# Side-chain replacements in a minibinder against ClpS

The target is the ATP-dependent Clp protease adapter protein ClpS from the Rhizobium/Agrobacterium group.

Target sequence: MPQKVIVGQPKVKTRPKLEQPRLYKVILTNDDYTPREFVTIVLKAVFRMSEETGNRVMMTAHRFGSAVVVVCTKDIAETKSTEANDLAKEAGFPLLFTIEPEE

Starting binder: QKKLTPKQKKMRAELRKDRDKFVKRLEKKLKKYKKKNKGEKSPRGAKQLEVMLKLIKDAAEDGIEDLDSREDYRKFIKFMEKIFEKFIERAEKQ

Structure prediction before any mutation:
């Protein structure tokens, strides 16, 4: 275990120990009320999905209840899901994106 | 390496022209929807289209930096316009 080092400016020369990056899944939950056209635009505009991938994600969510939209760092997953959820709320739709750690 | 080449600058200028025409078409469609559905119509359709247009405008701006060909950009905005039109049709049936 590296010792605490410090004199003047702490260098970890000693960069700080980097934690292993954690990846998070962004999950689209199916609902029967949000029009597919709105979902399509959210997937393209917020998550930058191709037309083909967005259709697959929506179909998977419809058939299985949810679908993984993207796997990314926690900060990105939180930012993108919050952005999408806020837009859905502004439009009055129950569309919901959640995040969970990828294991 | 960091600087945009003259070809890249010309490309982005062309994409911005395409974007501007596209956004004007969608704004016109939204105004037409609001005019046709004024009065007793639910304001929810207009609000939903406003949110979609905001999303589409952001995506169209991002695409200028993300896409390397005018053909791909035009396909991208054409798809978004089609989806916006389908939403209008759905909203008008209600």

All structures and outcomes here are computed predictions, with no experimental check.

## 1. V to K at position 51

In helix 2 of the binder, V51 sits against target F38, L87, E90 and A91. Lysine brings a large predicted loss, so the starting design remains the parent. The model cannot place this candidate reliably, probably because a long, charged side chain fits poorly in a mostly nonpolar site.

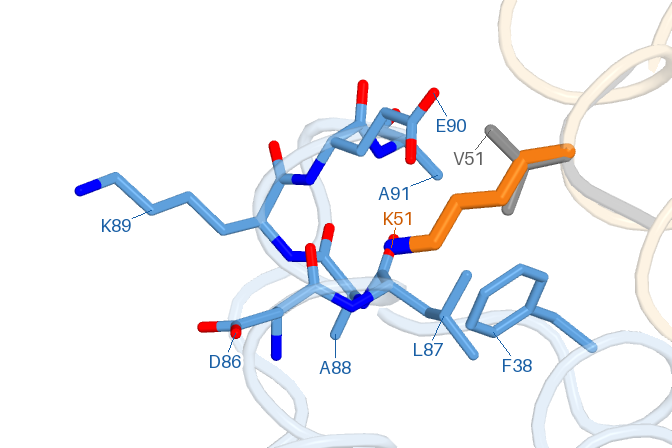
V (gray) to K (orange) at position 51, overlaid on the parent's pose, with target residues including F38, L87, E90 and A91 in blue. Each close-up shows one of several predicted models, with close polar atoms joined by dashes; a bond that most other predictions lack is treated as absent in the text.

## 2. I to D at position 83

Binder I83, in helix 3, touches target E37, T40 and I41. Predicted affinity rises sharply, and this candidate becomes the parent. D83 still touches target E37, while binder Q48 gains a hydrogen bond to the backbone of target A91. The contacts do not readily explain so large a gain, since the aspartate lies near the like charges of target E37 and E51.

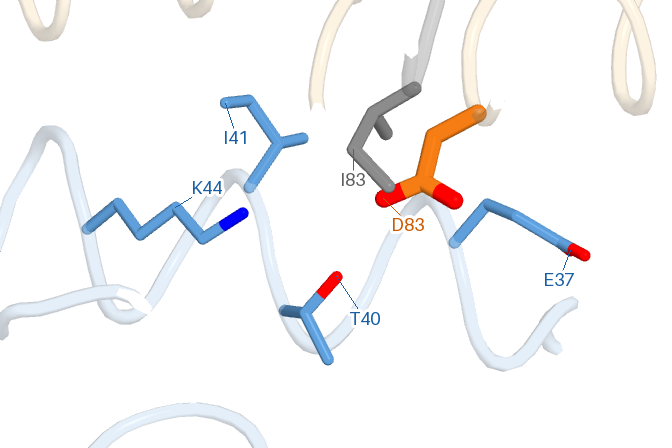
I to D at position 83, with target E37, T40, I41 and K44.

## 3. V to R at position 51

The parent's V51 still nestles among target F38, L87, E90 and A91. With arginine, the design is far less likely to bind, by the model, and is dropped. R51 keeps only the contact with E90, and binder K47 loses its salt bridge to that residue. As with lysine, length and charge seem ill suited here.

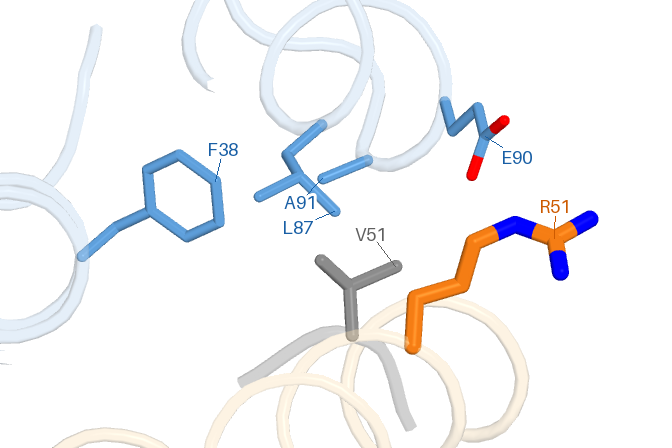
V to R at position 51, with target F38, L87, E90 and A91.

## 4. S to G at position 42

Binder S42, in helix 2, has no lasting contact with the target. The prediction is essentially unchanged, and the parent stays. Glycine makes no steady contact either, which may be why the replacement matters little.

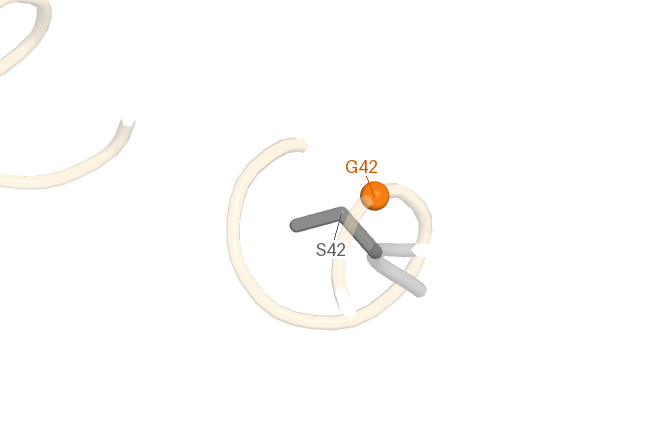
S to G at position 42, with no target residue near enough to show.

## 5. D to M at position 58

Binder D58, in helix 2, only grazes target A45. The replacement is computed to be favorable and is carried forward. M58 rests against A45, while binder L55 and F87 pick up target V42 and F38, respectively. Methionine plausibly covers alanine's methyl group better than a carboxylate, which prefers water.

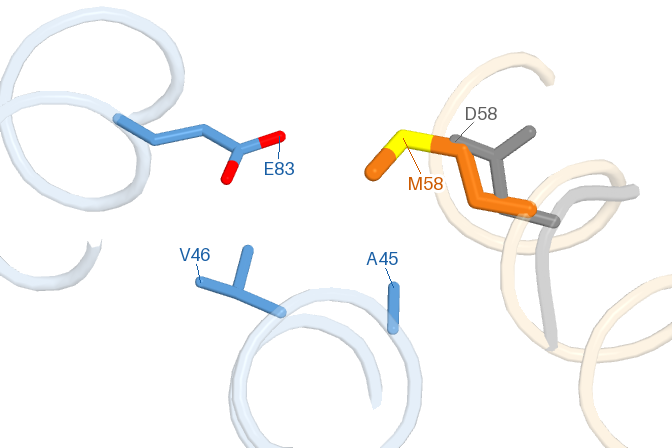
D to M at position 58, with target A45, V46 and E83.

## 6. K to R at position 47, D to K at 83, F to Y at 87, R to H at 90

Binder K47 and R90 form salt bridges with target E90 and E37, respectively. D83 touches target E37, and F87 covers target P35, F38 and F93.

The candidate comes out far behind in the prediction and is set aside. Both salt bridges disappear, K83 meets target I41, and Y87 trades target F38 for E37. The missing charge pairs may contribute, but no single replacement can be blamed.

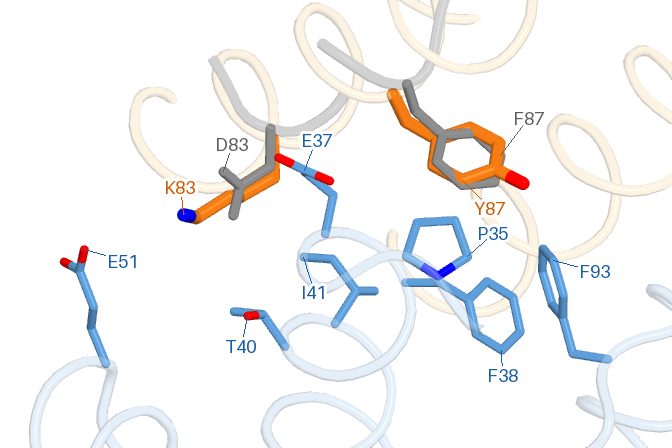
F to Y at position 87 and D to K at 83, with target P35, E37, F38, I41 and F93.

## 7. S to G at position 42, P to E at 43, D to N at 62, F to M at 87

Binder S42 and P43 make no steady target contact. D62 leans on target R48, and F87 on target P35, F38 and F93.

The result is a predicted gain, and all four replacements enter the parent. N62 hydrogen bonds to target R48 and the backbone of K44 and A45. M87 touches target P35, E37 and F93, while G42 and E43 stay off the interface. Asparagine can donate hydrogen bonds that aspartate cannot, which might help, though its effect is not isolated.

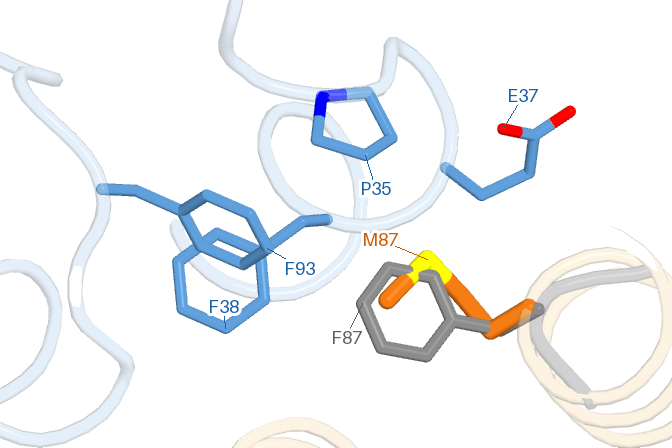
F to M at position 87, with target P35, E37, F38 and F93.

## 8. A to L at position 59, I to L at 77, F to E at 79, D to I at 83

Binder A59 touches target K44 and A45, F79 touches target E51, and I77 has no steady partner. In this parent, D83 hydrogen bonds to target T40 and forms a salt bridge with K44.

Predicted affinity falls, so the parent is retained. L59 and I83 both reach target I41, but position 83 loses those polar bonds, and neither L77 nor E79 engages the target. Restoring isoleucine is a reasonable suspect given candidate 2, although the other replacements may share responsibility.

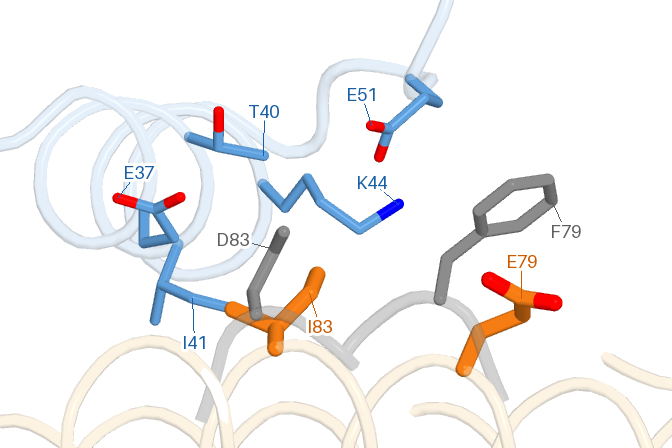
D to I at position 83 and F to E at 79, with target E37, T40, I41, K44 and E51.

## 9. D to V at position 66

Binder D66, in helix 2, forms a salt bridge with target R48. The candidate is about level in the prediction and is not adopted. Valine makes no lasting contact, so the bridge appears dispensable, perhaps because binder N62 and E65 also engage R48.

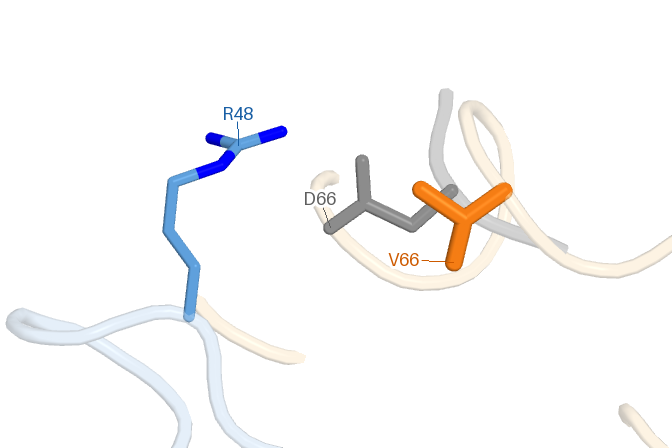
D to V at position 66, with target R48.

## 10. E to R at position 65

Binder E65 also pairs with target R48. Reversing its charge leaves predicted affinity about the same, and the parent stands. R65 now lies near a like charge, and binder N62 loses its hydrogen bond to R48. Surrounding water may soften the repulsion.

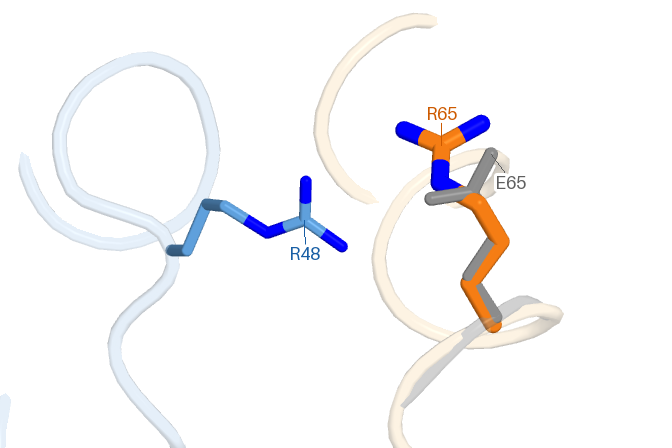
E to R at position 65, with target R48.

## 11. V to T at position 51

Binder V51 occupies the site formed by target F38, L87, E90 and A91. Threonine is computed to be neutral, and valine stays. T51 keeps all these neighbors and hydrogen bonds to target E90, while binder K47 loses its salt bridge there. Threonine's valine-like shape likely explains why it fits where lysine and arginine do not.

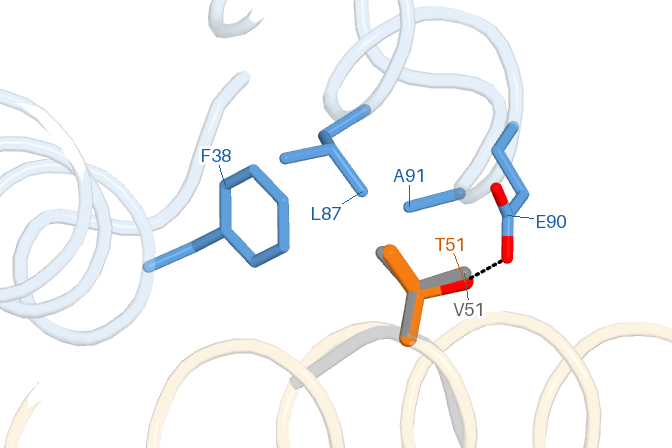
V to T at position 51, with target F38, L87, E90 and A91.

## 12. K to H at position 47, Q to W at 48, N to D at 62, D to H at 83

Binder K47 pairs with target E90, and Q48 touches target F93. N62 bonds to target K44, A45 and R48, and D83 to target T40 and K44.

A large predicted loss rules this candidate out. H47 exchanges its salt bridge for a backbone hydrogen bond, and W48 stays on F93. D62 pairs with target R48 but loses the backbone bonds, while H83 touches target E37, T40 and I41 without aspartate's polar bonds. These lost interactions could matter, but their effects cannot be separated.

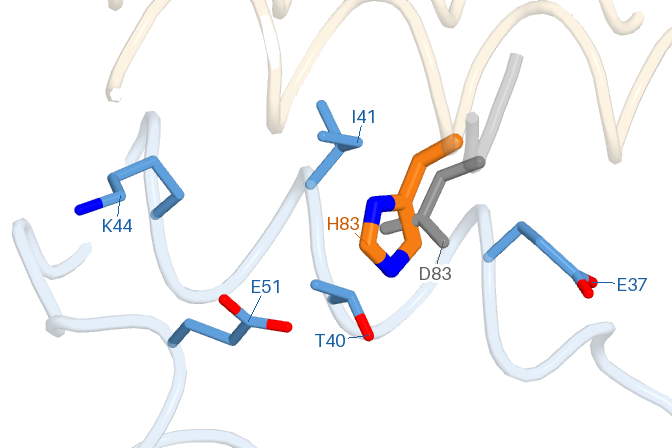
D to H at position 83, with target E37, T40, I41, K44 and E51.

## 13. N to S at position 62

Binder N62 hydrogen bonds to target R48 and the backbone of K44 and A45. The model finds serine about as likely to bind, and the parent is kept. S62 touches R48 without any of those bonds, suggesting that they are not essential and may not explain the gain in candidate 7.

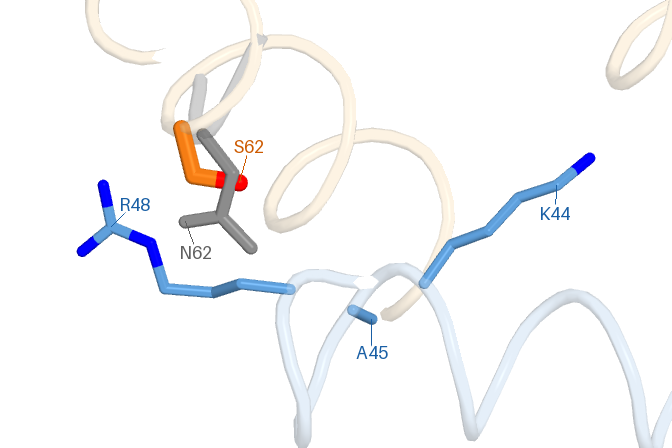
N to S at position 62, with target K44, A45 and R48.

## 14. K to E at position 54, L to I at 55, A to Y at 59, D to V at 66

Binder K54 and D66 pair with target E90 and R48, respectively. L55 lies against target F38, V42, A45 and L87, and A59 against K44 and A45.

The combination is computed to be unfavorable and is discarded. E54 faces the like charge of target E90, I55 trades target A45 for I41, Y59 adds I41, and V66 loses its partner. The replacement at 66 is neutral alone, so repulsion at 54 or altered fit at 55 and 59 seems a likelier cause.

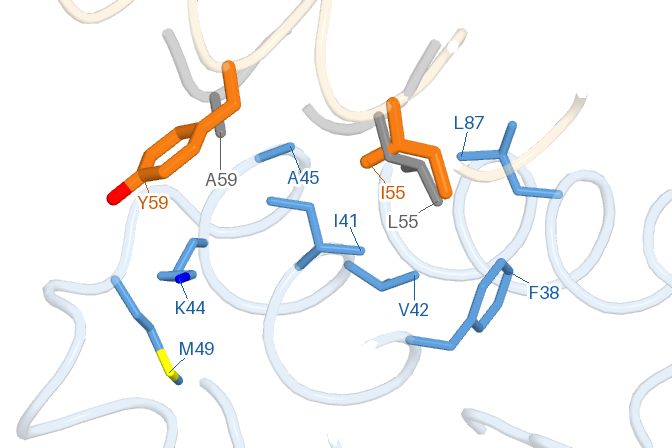
L to I at position 55 and A to Y at 59, with target F38, I41, V42, K44, A45 and L87.

## 15. Q to V at position 48, I to M at 56, A to W at 59, N to E at 62

Binder Q48 touches target F93, and I56 touches target I41. A59 and N62 both meet target K44 and A45, with N62 also reaching R48.

This candidate comes out behind in the prediction and goes no further. V48, M56 and W59 keep the same partners, while E62 swaps hydrogen bonds for a salt bridge with target R48. Binder M52, E65 and F76 each lose a contact, possibly because tryptophan crowds the interface, though it is not tested alone.

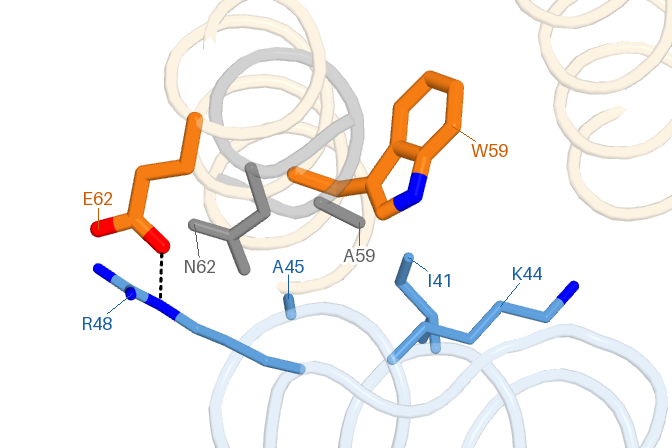
N to E at position 62 and A to W at 59, with target I41, K44, A45 and R48.

## 16. F to H at position 76

Binder F76, in helix 3, rests on target K44 and S50. Predicted affinity holds steady, and the parent is unchanged. Histidine has no persistent target contact, so this ring probably contributes little to the interface.

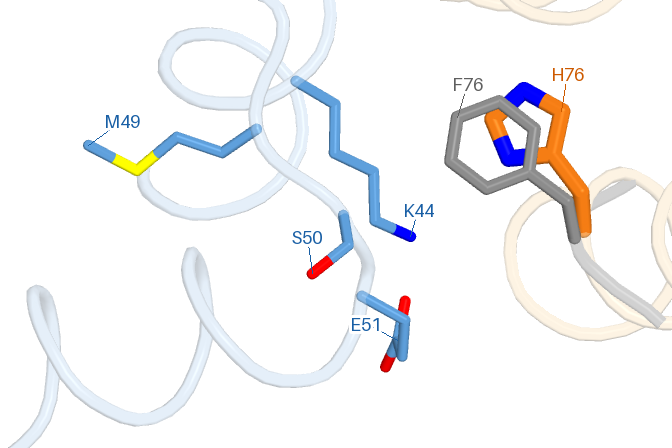
F to H at position 76, with target K44, M49, S50 and E51.

## 17. F to N at position 79

One turn along, binder F79 touches target E51. The prediction shows neither gain nor loss, so phenylalanine stays. N79 also reaches E51, a charged neighbor that apparently has no need of an aromatic partner.

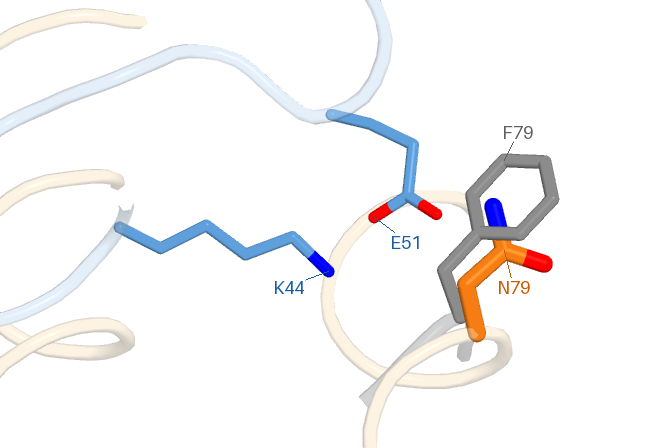
F to N at position 79, with target K44 and E51.

## 18. I to V at position 56

Binder I56, in helix 2, contacts target I41. Valine roughly ties in the prediction and is not taken up. It still reaches I41, suggesting that a slightly smaller nonpolar side chain suffices.

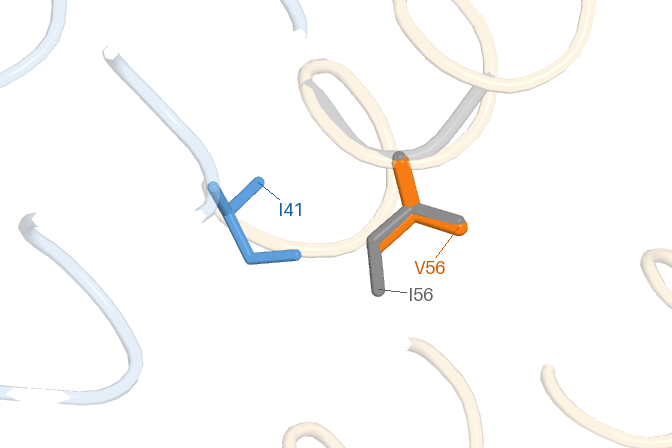
I to V at position 56, with target I41.

## The resulting design and what the predictions favor

The best design overall is candidate 7: QKKLTPKQKKMRAELRKDRDKFVKRLEKKLKKYKKKNKGEKGERGAKQLEVMLKLIKMAAENGIEDLDSREDYRKFIKFMEKDFEKMIERAEKQ

It carries G42, E43, M58, N62, D83 and M87, and is far more likely to bind than the start, by the model.

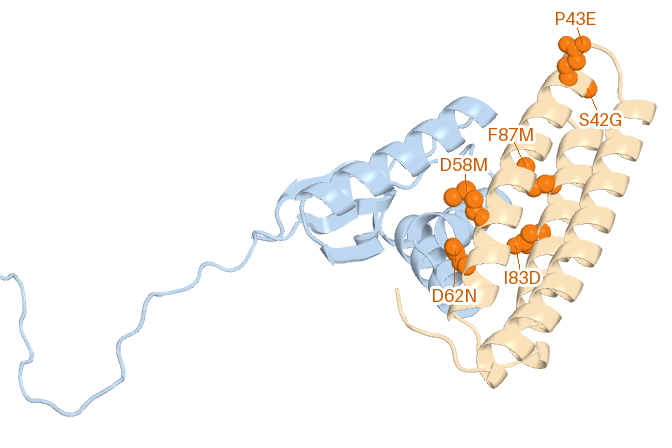
The final complex, with the target pale blue, the binder pale orange and side chains that differ from the start as orange spheres.

The predictions favor a nonpolar face on binder helix 2, made of V51, M52, L55, I56, M58 and A59, against target F38, I41, V42, A45, L87 and A91. Position 51 needs a compact side chain such as valine or threonine, and lysine or arginine there is strongly disfavored. Methionine is preferred to aspartate at 58. Alanine looks safest at 59, although larger residues appear only in combinations.

On helix 3, the model strongly prefers aspartate to isoleucine at binder position 83, beside target T40 and K44, and every combination that removes it falls behind. Binder M87 covers target P35 and F93. Keeping binder K47 and K54 opposite target E90, and binder R90 opposite target E37, also looks prudent, on evidence from grouped replacements. Binder positions 62, 65, 66, 76 and 79 each tolerate the single replacement tried, so the predictions leave more freedom around target R48, S50 and E51.